Student: The target is a Ras-associating domain-containing protein from Clupeocephala, possibly just one domain of it: MELKVWVDGALRVVCGLSQNTSCQDVVISLAQAIGQTGRYVLIMKVRGTERPLVADECPLQQLVQLGQLASEVQFILRRNGSVLRNGPQEEEISAVK

The starting binder is: GELSDEELVAILKERFPEYREEMQRFFRDFLRERFGRNLEGFIVVFPPDAGRNDEFFRDFVKLYREWRRRN

The predicted pose of the binder on its target:
């Protein structure tokens, strides 16, 4: 199963996910592949509404819960370094190279 | 003959560290035609639990067999 994730306007694809693959695992894999350490937030966007995923949520399970809306979901990875302050710290996922 | 799909899956799963990078390049090239309309920096990654995901290896074998038949 693949997950399309947008990072700074570039499309990254995670292949090999299962229903139990955590958001933390996705973020770490993407951050390692792009070679940038830092703190990240994985965003699930549906019809203009953005919801950050926390580390132990599983993206594929979230899609199942959305049913027919799942085809409209966009995943976005944002790096906290481009937001210098006031970000929600507990939603960020640390990725180390 | 040829190995069955299940035999190939078993070999790839057992020896995943050896085939990981080649599998990753195959998925990237295969999916670029599908999604990547001139997207720079298009990459494919595998999560840490991919090596324990049988469906992942079955997906790879299916796509690899399709690609091989066309080439």
């Amino acid at each position: 199963m693949e997950l399309k994730v947008w990072v700074d306007g570039a499309l990254r694809v995670v292949c090999g996910l299962s229903q139990n693959t955590s958001c933390q695992d996705v973020v770490i894999s993407l951050a390692q592949a792009i070679g940038q350490t830092g703190r990240y937030v994985l965003i699930m966007k549906v019809r203009g509404t953005e919801r950050p995923l926390v580390a132990d949520e599983c993206p594929l399970q979230q899609l199942v819960q959305l049913g027919q809306l799942a085809s409209e979901v966009q995943f976005i990875l944002r790096r906290n370094g481009s937001v210098l302050r006031n970000g929600p710290q507990e939603e960020e996922i640390s990725a180390v190279k | 003959g040829e190995l069955s799909d299940e035999e190939l899956v078993a070999i790839l799963k057992e020896r995943f560290p050896e085939y990981r990078e080649e599998m990753q390049r195959f998925f990237r090239d295969f999916l670029r035609e599908r999604f990547g309309r001139n997207l720079e920096g298009f990459i494919v990654v595998f999560p840490p639990d991919a090596g324990r995901n049988d469906e992942f290896f079955r997906d790879f074998v299916k796509l690899y067999r399709e690609w091989r038949r066309r080439n």

All structures and binding effects here are computed rather than measured, and could be mistaken.

In the first trial, do F27H, F35L, P48A and D49S cost us any predicted binding?

Tutor: Yes, a great deal. In the starting binder, Phe27 rests on the target's Cys15, and Phe35 on its Lys4 and Leu11. The binder's loop reaches Asp25 through Pro48 and hydrogen-bonds to Thr21 through Asp49. The variant has no reliable pose, so blame is hard to assign, though a more polar residue at 27 and a floppier loop could both contribute.

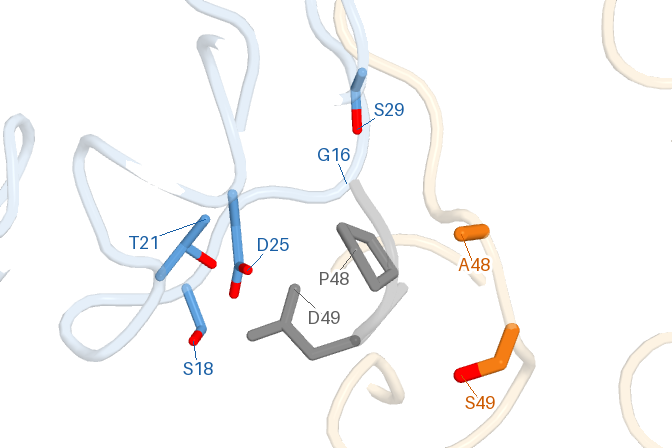
P48A and D49S, overlaid on the earlier pose near the target's Thr21, Asp25 and Ser29, with old side chains gray, new ones orange and target residues blue. Dashes in these pictures mark polar contacts in a single prediction; the text counts only contacts that most of the models share.

Student: With L31W, V45W and P48G, does modelled affinity rise or fall against the incumbent?

Tutor: It falls sharply, and the binder cannot be placed with confidence. Its Val45 sits in a strand, making backbone hydrogen bonds to the target's Val13 and Cys15 while nestling against Val14, Ser29, Leu30 and Ala33. Tryptophan may be too bulky there. It may also crowd position 31, where leucine only grazes the target, while glycine at 48 removes proline's rigidity.

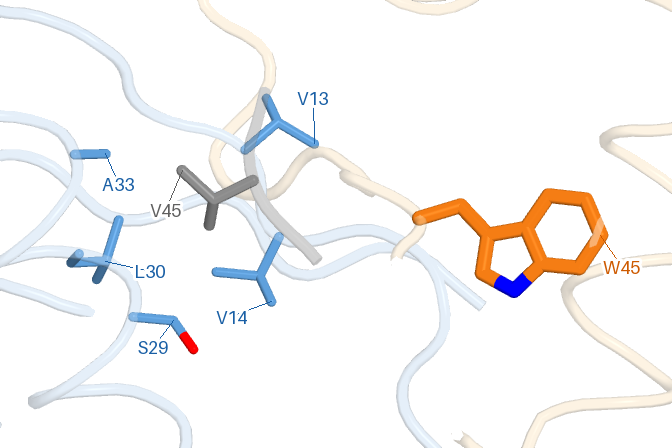
V45W, overlaid on the earlier pose among the target's Val14, Ser29, Leu30 and Ala33.

Student: Is the variant with G41N and L63R predicted to be a stronger binder or a weaker one?

Tutor: A much weaker one, with no dependable pose. The binder's Gly41, in a loop, makes a backbone hydrogen bond to the target's Arg12, while Leu63, in the second helix, has no lasting target contact. Those contacts do not explain so large a drop.

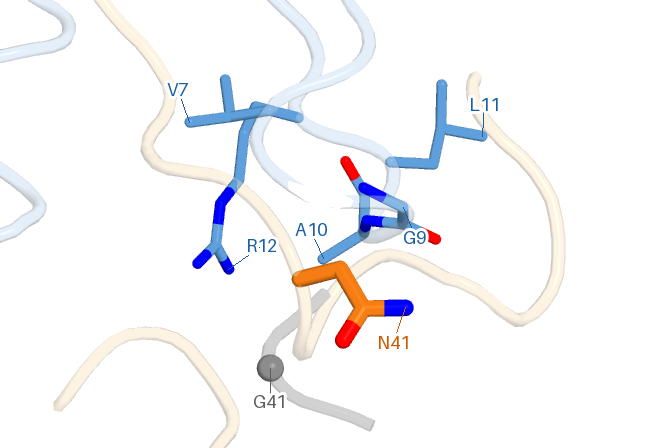
G41N, overlaid on the earlier pose near the target's Leu11 and Arg12.

Student: So if I introduce F27K and F56Y, does predicted binding go down?

Tutor: Yes, steeply. The binder's two phenylalanines, one from each helix, both lie against the target's Cys15, and Phe56 also covers Gly16. Adding a charge and a hydroxyl to that nonpolar patch is plausibly costly, but no convincing complex emerges to show which matters.

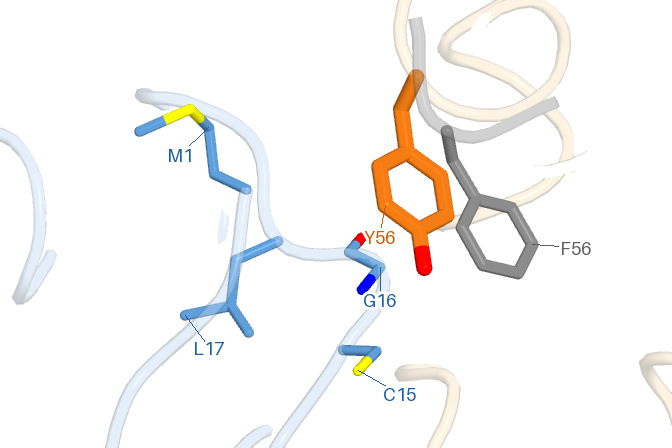
F56Y beside the target's Cys15 and Gly16.

Student: What is the expected effect on binding of L31Y, F35I, F46V and P47F?

Tutor: Decline, and a large one, leaving the pose uncertain. In the incumbent, Phe46 lies on the target's Cys15, and Pro47 fits against its Val14, Gly16 and Thr21. Valine offers less surface at 46, and phenylalanine may overfill the space at 47. The first-helix substitutions at 31 and 35 could contribute too.

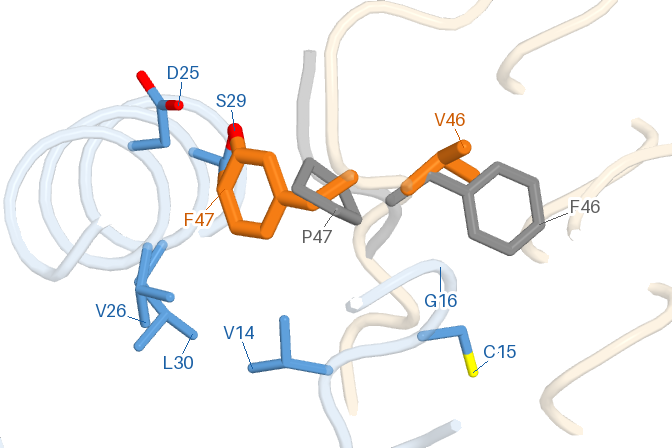
P47F and F46V near the target's Val14, Cys15, Gly16 and Ser29.

Student: Do G41E, I43Y, V45F and F46L carry a predicted binding cost?

Tutor: Yes, a heavy one, and no trustworthy pose remains. Most of these fall in the binder strand that pairs with the target. Ile43 makes a backbone hydrogen bond with the target's Val13 and leans on Arg12 and Ala33. Rings at both 43 and 45 may hold the strands apart, though neither is tested alone.

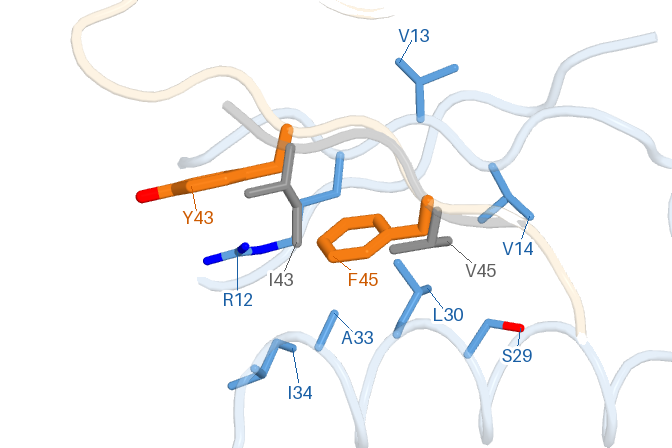
V45F and I43Y near the target's Arg12, Val14, Leu30 and Ala33.

Student: Do F35L and I43E gain or lose computed affinity relative to the incumbent?

Tutor: They gain, and this variant becomes the incumbent. The binder's Leu35 only brushes the target's Lys4 and Leu11. Glu43 keeps the backbone bond to Val13 but gives up isoleucine's packing. The binder's Leu31 now settles on Val13, while Gly41 loses its bond to Arg12, Val45 its contact with Val14, and Phe56 its contact with Cys15. Glutamate may suit the positive Arg12 nearby, but no salt bridge appears, so the contacts leave the gain unexplained.

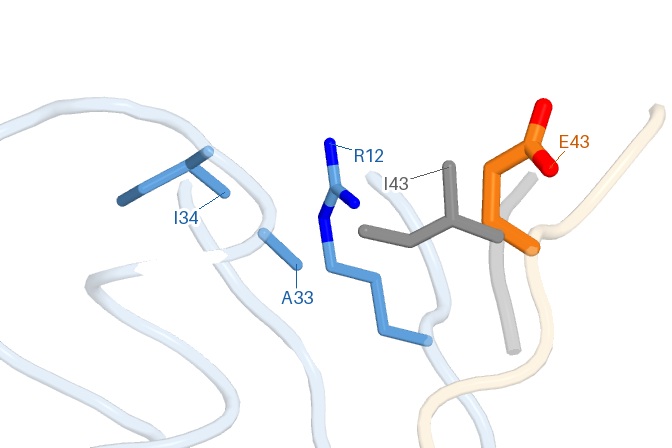
I43E beside the target's Arg12, Ala33 and Ile34.

Student: Which describes the prediction for L39V with D49E, stronger or weaker?

Tutor: Weaker. The binder's Val39 skims the target's Leu11, as leucine does. Glu49 lacks aspartate's hydrogen bond to Thr21 yet stays near the like-charged Asp25. The binder's Pro47 also leaves Thr21, and Asn53 loses its bond to the Leu17 backbone. That loosened loop may outweigh a new backbone bond between Glu43 and the target's Leu11.

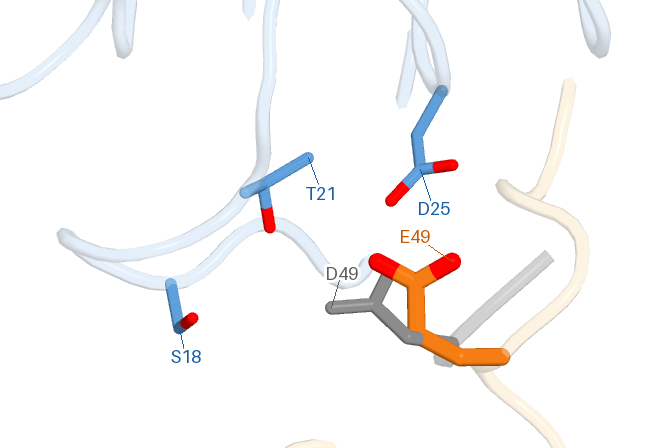
D49E near the target's Ser18, Thr21 and Asp25.

Student: If I introduce L31F, L35E and F56S, does modelled binding drop?

Tutor: Yes, drastically, with no credible placement of the binder. Its Leu31 rests on the target's Val13, Leu35 lies near Lys4 and Leu11, and Phe56 covers Gly16. Trading nonpolar helix residues for glutamate and serine might disturb the binder's own packing as well as the interface.

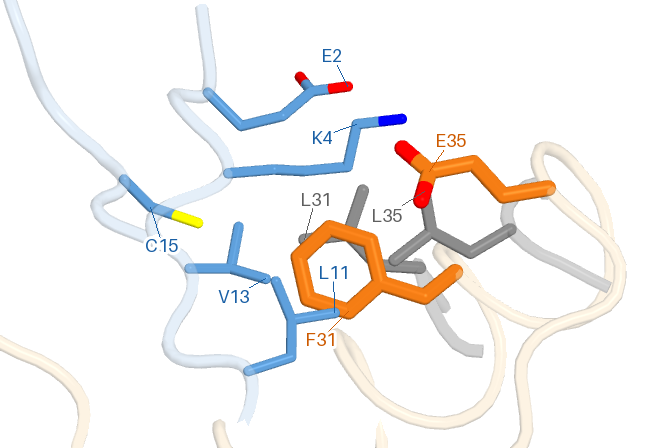
L31F and L35E, overlaid on the earlier pose near the target's Lys4, Leu11 and Val13.

Student: Give me a verdict on the predicted binding consequence of V44L and P48M.

Tutor: Decline. It is severe, and the pose is unresolved. The binder's Val44 touches the target's Cys15, and Pro48 touches Asp25. Valine's branching favors a strand and proline restrains a loop, so either substitution could unsettle the backbone despite staying nonpolar.

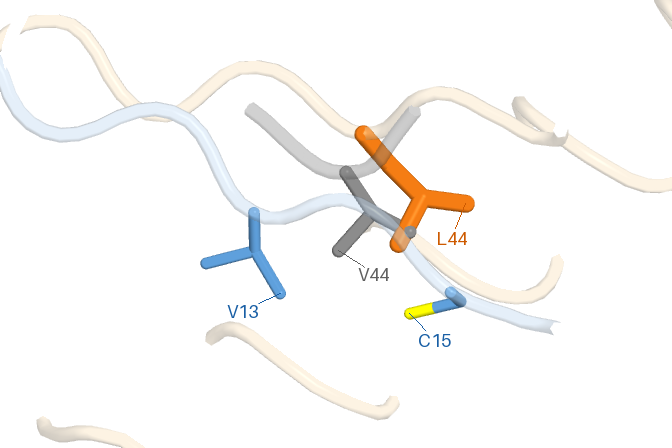
V44L beside the target's Val13 and Cys15.

Student: Are P48S and D49P expected to cost us binding?

Tutor: Yes, a lot, and again no pose is convincing. Shifting the proline along the binder's loop removes the ring that meets the target's Asp25 and the side chain that bonds to Thr21. Any relief from removing a negative charge near Asp25 apparently cannot compensate.

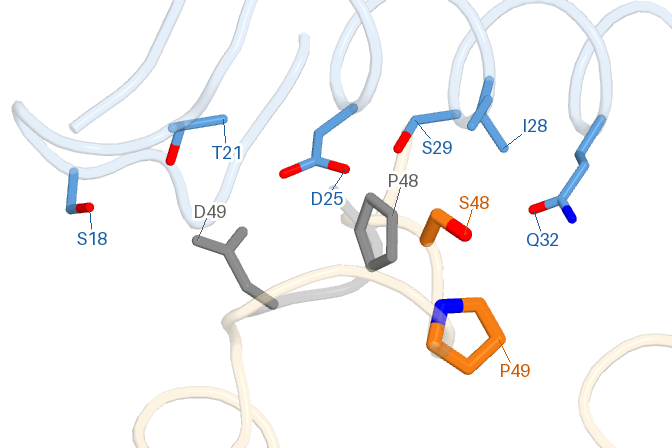
P48S and D49P near the target's Thr21, Asp25 and Ser29.

Student: Does predicted affinity go up or down with L31V, L39K and F46L?

Tutor: Far down. The binder's Val31 still meets the target's Val13, but Lys39 makes no stable contact, and Leu46 loses the packing on Cys15 while making a backbone bond to Ser29. Along the strand, Glu43 gains contacts with Leu11 and Arg12, and Val45 with Val14. However, Pro47 leaves Val14 and Thr21, and Asp49 loses its Thr21 bond. Extra strand contacts seem not to repay these losses.

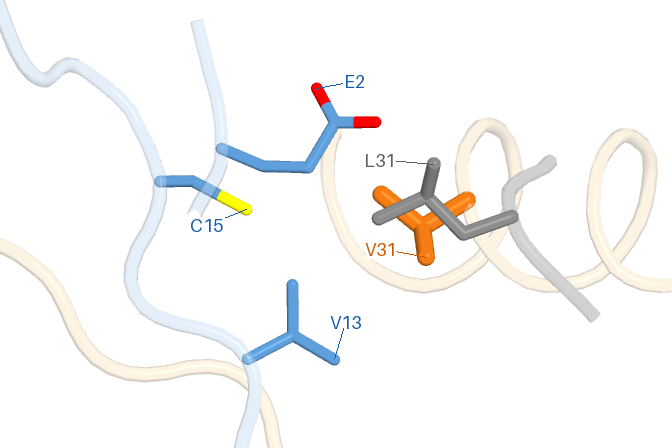
L31V near the target's Glu2, Val13 and Cys15.

Student: Is a variant with F27L, L35F, V45Y and F46K modelled as stronger or weaker than the incumbent?

Tutor: Much weaker, without a reliable pose. The binder's Phe27 and Phe46 both touch the target's Cys15, so this shrinks one neighbor and puts a charge on the other, while restoring the original Phe35. It also places another aromatic ring at 45, which again suggests crowding without proving it.

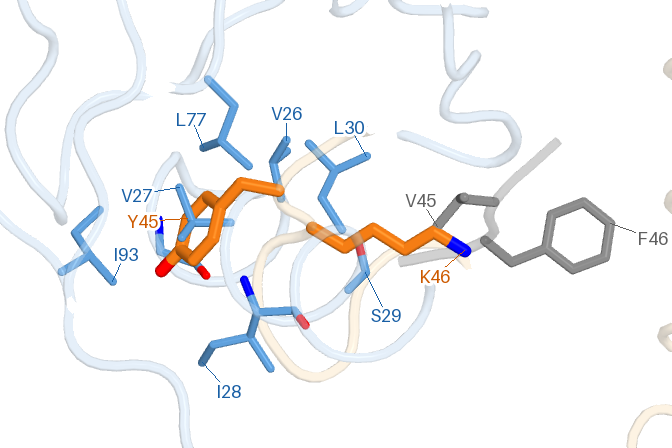
V45Y and F46K, overlaid on the earlier pose near the target's Val26, Ser29 and Leu30.

Student: So if I introduce F27L, L39H, G41N and D49E, does computed binding go down?

Tutor: No, it goes up, and the incumbent takes on all four. The binder's Leu27 keeps the contact with the target's Cys15. His39 lies against Trp6 and Leu11, where leucine only grazes Leu11, and Asn41 lightly touches Leu11. This time Glu49 keeps the Thr21 bond, still near Asp25. Pro47 gains contact with the target's Leu17, while Leu31 leaves Val13 and Asn53 loses its Leu17 bond.

The histidine ring's wider reach is a plausible reason, though nothing isolates it. F27L, G41N and D49E each appear in an earlier losing variant, so a failed group does not condemn every member.

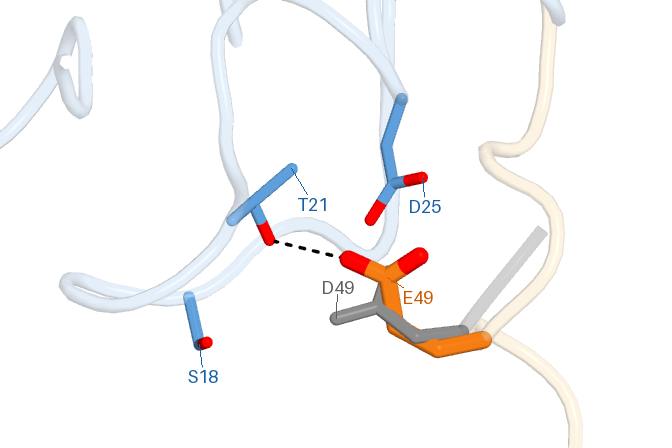
D49E alongside the target's Ser18, Thr21 and Asp25.

Student: What do E14R, P47A and L63R do to predicted binding?

Tutor: Improvement, and all three pass into the incumbent. The binder's Ala47 gives up proline's packing on the target's Val14 and Gly16, keeps Leu17, and gains a backbone hydrogen bond with Cys15. Unlike proline, alanine has an amide hydrogen to donate, and its small size may let the strands pair further.

The binder's Arg63 forms a salt bridge with the target's Glu2, while Arg14, like the glutamate it replaces, stays off the interface. Leu31 now touches Glu2, Glu43 adds a backbone bond with Leu11, and Val45 meets Arg12. Both the longer pairing and the salt bridge could help.

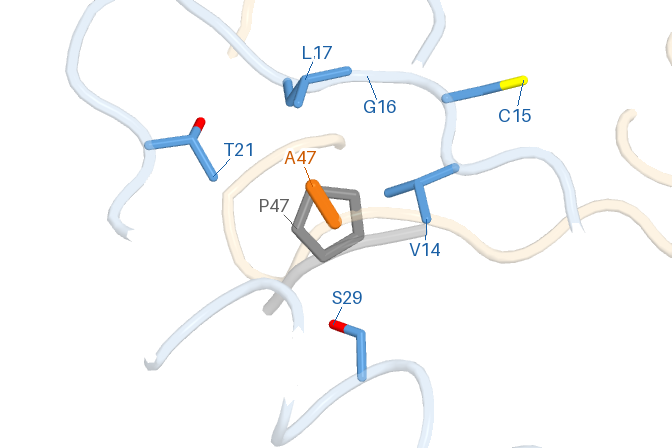
P47A near the target's Val14, Cys15, Gly16 and Leu17.

Student: Do E43D, A50L and N53L cost anything in modelled binding?

Tutor: Yes, a large amount. The binder's Asp43 keeps the backbone bonds and adds a salt bridge with the target's Arg12, while Val45 gains contact with Val14 and Pro48 with Ser29. But Ala50's packing on the target's Gly16 and Asn53's hydrogen bond to that backbone both vanish, and neither leucine finds a steady partner. The binder's Asp59 also comes near the like-charged Glu2. Losing the hold on Gly16 probably outweighs the salt bridge.

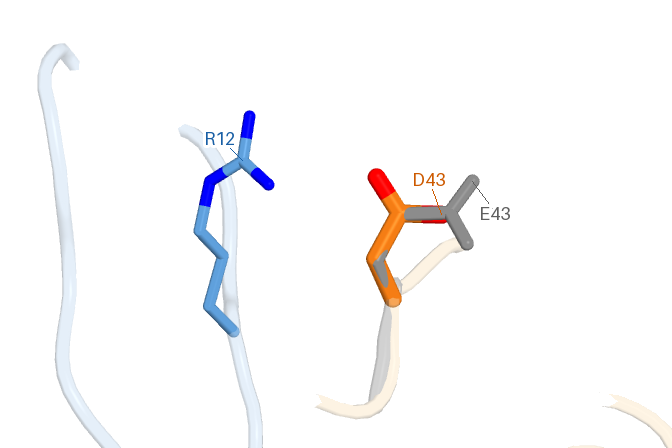
E43D beside the target's Arg12.

Student: Which design is best overall, and what does this target want?

Tutor: The best carries E14R, F27L, F35L, L39H, G41N, I43E, P47A, D49E and L63R. It has a confidently modelled interface and is predicted to bind far better than the start.

Its sequence is: GELSDEELVAILKRRFPEYREEMQRFLRDFLRERLGRNHENFEVVFAPEAGRNDEFFRDFVKRYREWRRRN

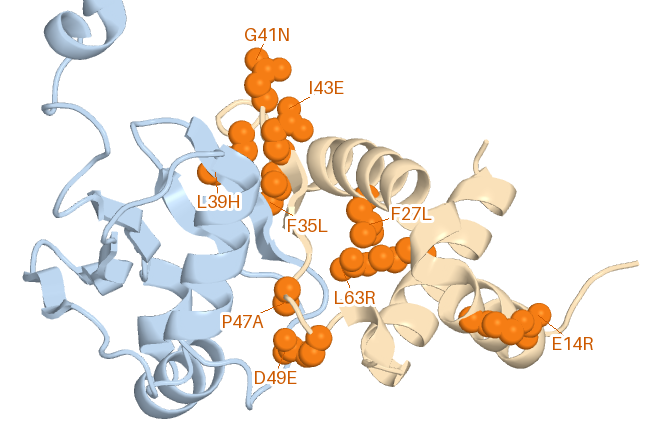
The final complex, with the target pale blue, the binder pale orange and side chains that differ from the start as orange spheres.

Tutor: The predictions favor a binder whose backbone at 43, 45 and 47 pairs with the target's Leu11, Val13 and Cys15. Glutamate suits 43, compact valine fits 45 against Ser29, Leu30 and Ala33, and alanine at 47 leaves the backbone free to bond.

They also favor nonpolar cover for the target's Cys15 and Gly16 from the binder's Leu27, Val44, Phe46 and Phe56, and for its Leu11 and Val13 from Phe42. At the edges, they favor a histidine ring at 39 by Trp6, a positive charge at 63 by Glu2, and a loop in which Pro48 meets Asp25, Glu49 bonds to Thr21, and small Ala50 and polar Asn53 hold Gly16.

They disfavor aromatic bulk at 45, charges around the target's Cys15, leucines at 50 and 53, and replacing the binder's Leu31, Phe46, Pro48 or Phe56. Because every substitution comes with others, these are patterns across variants rather than verdicts on single residues.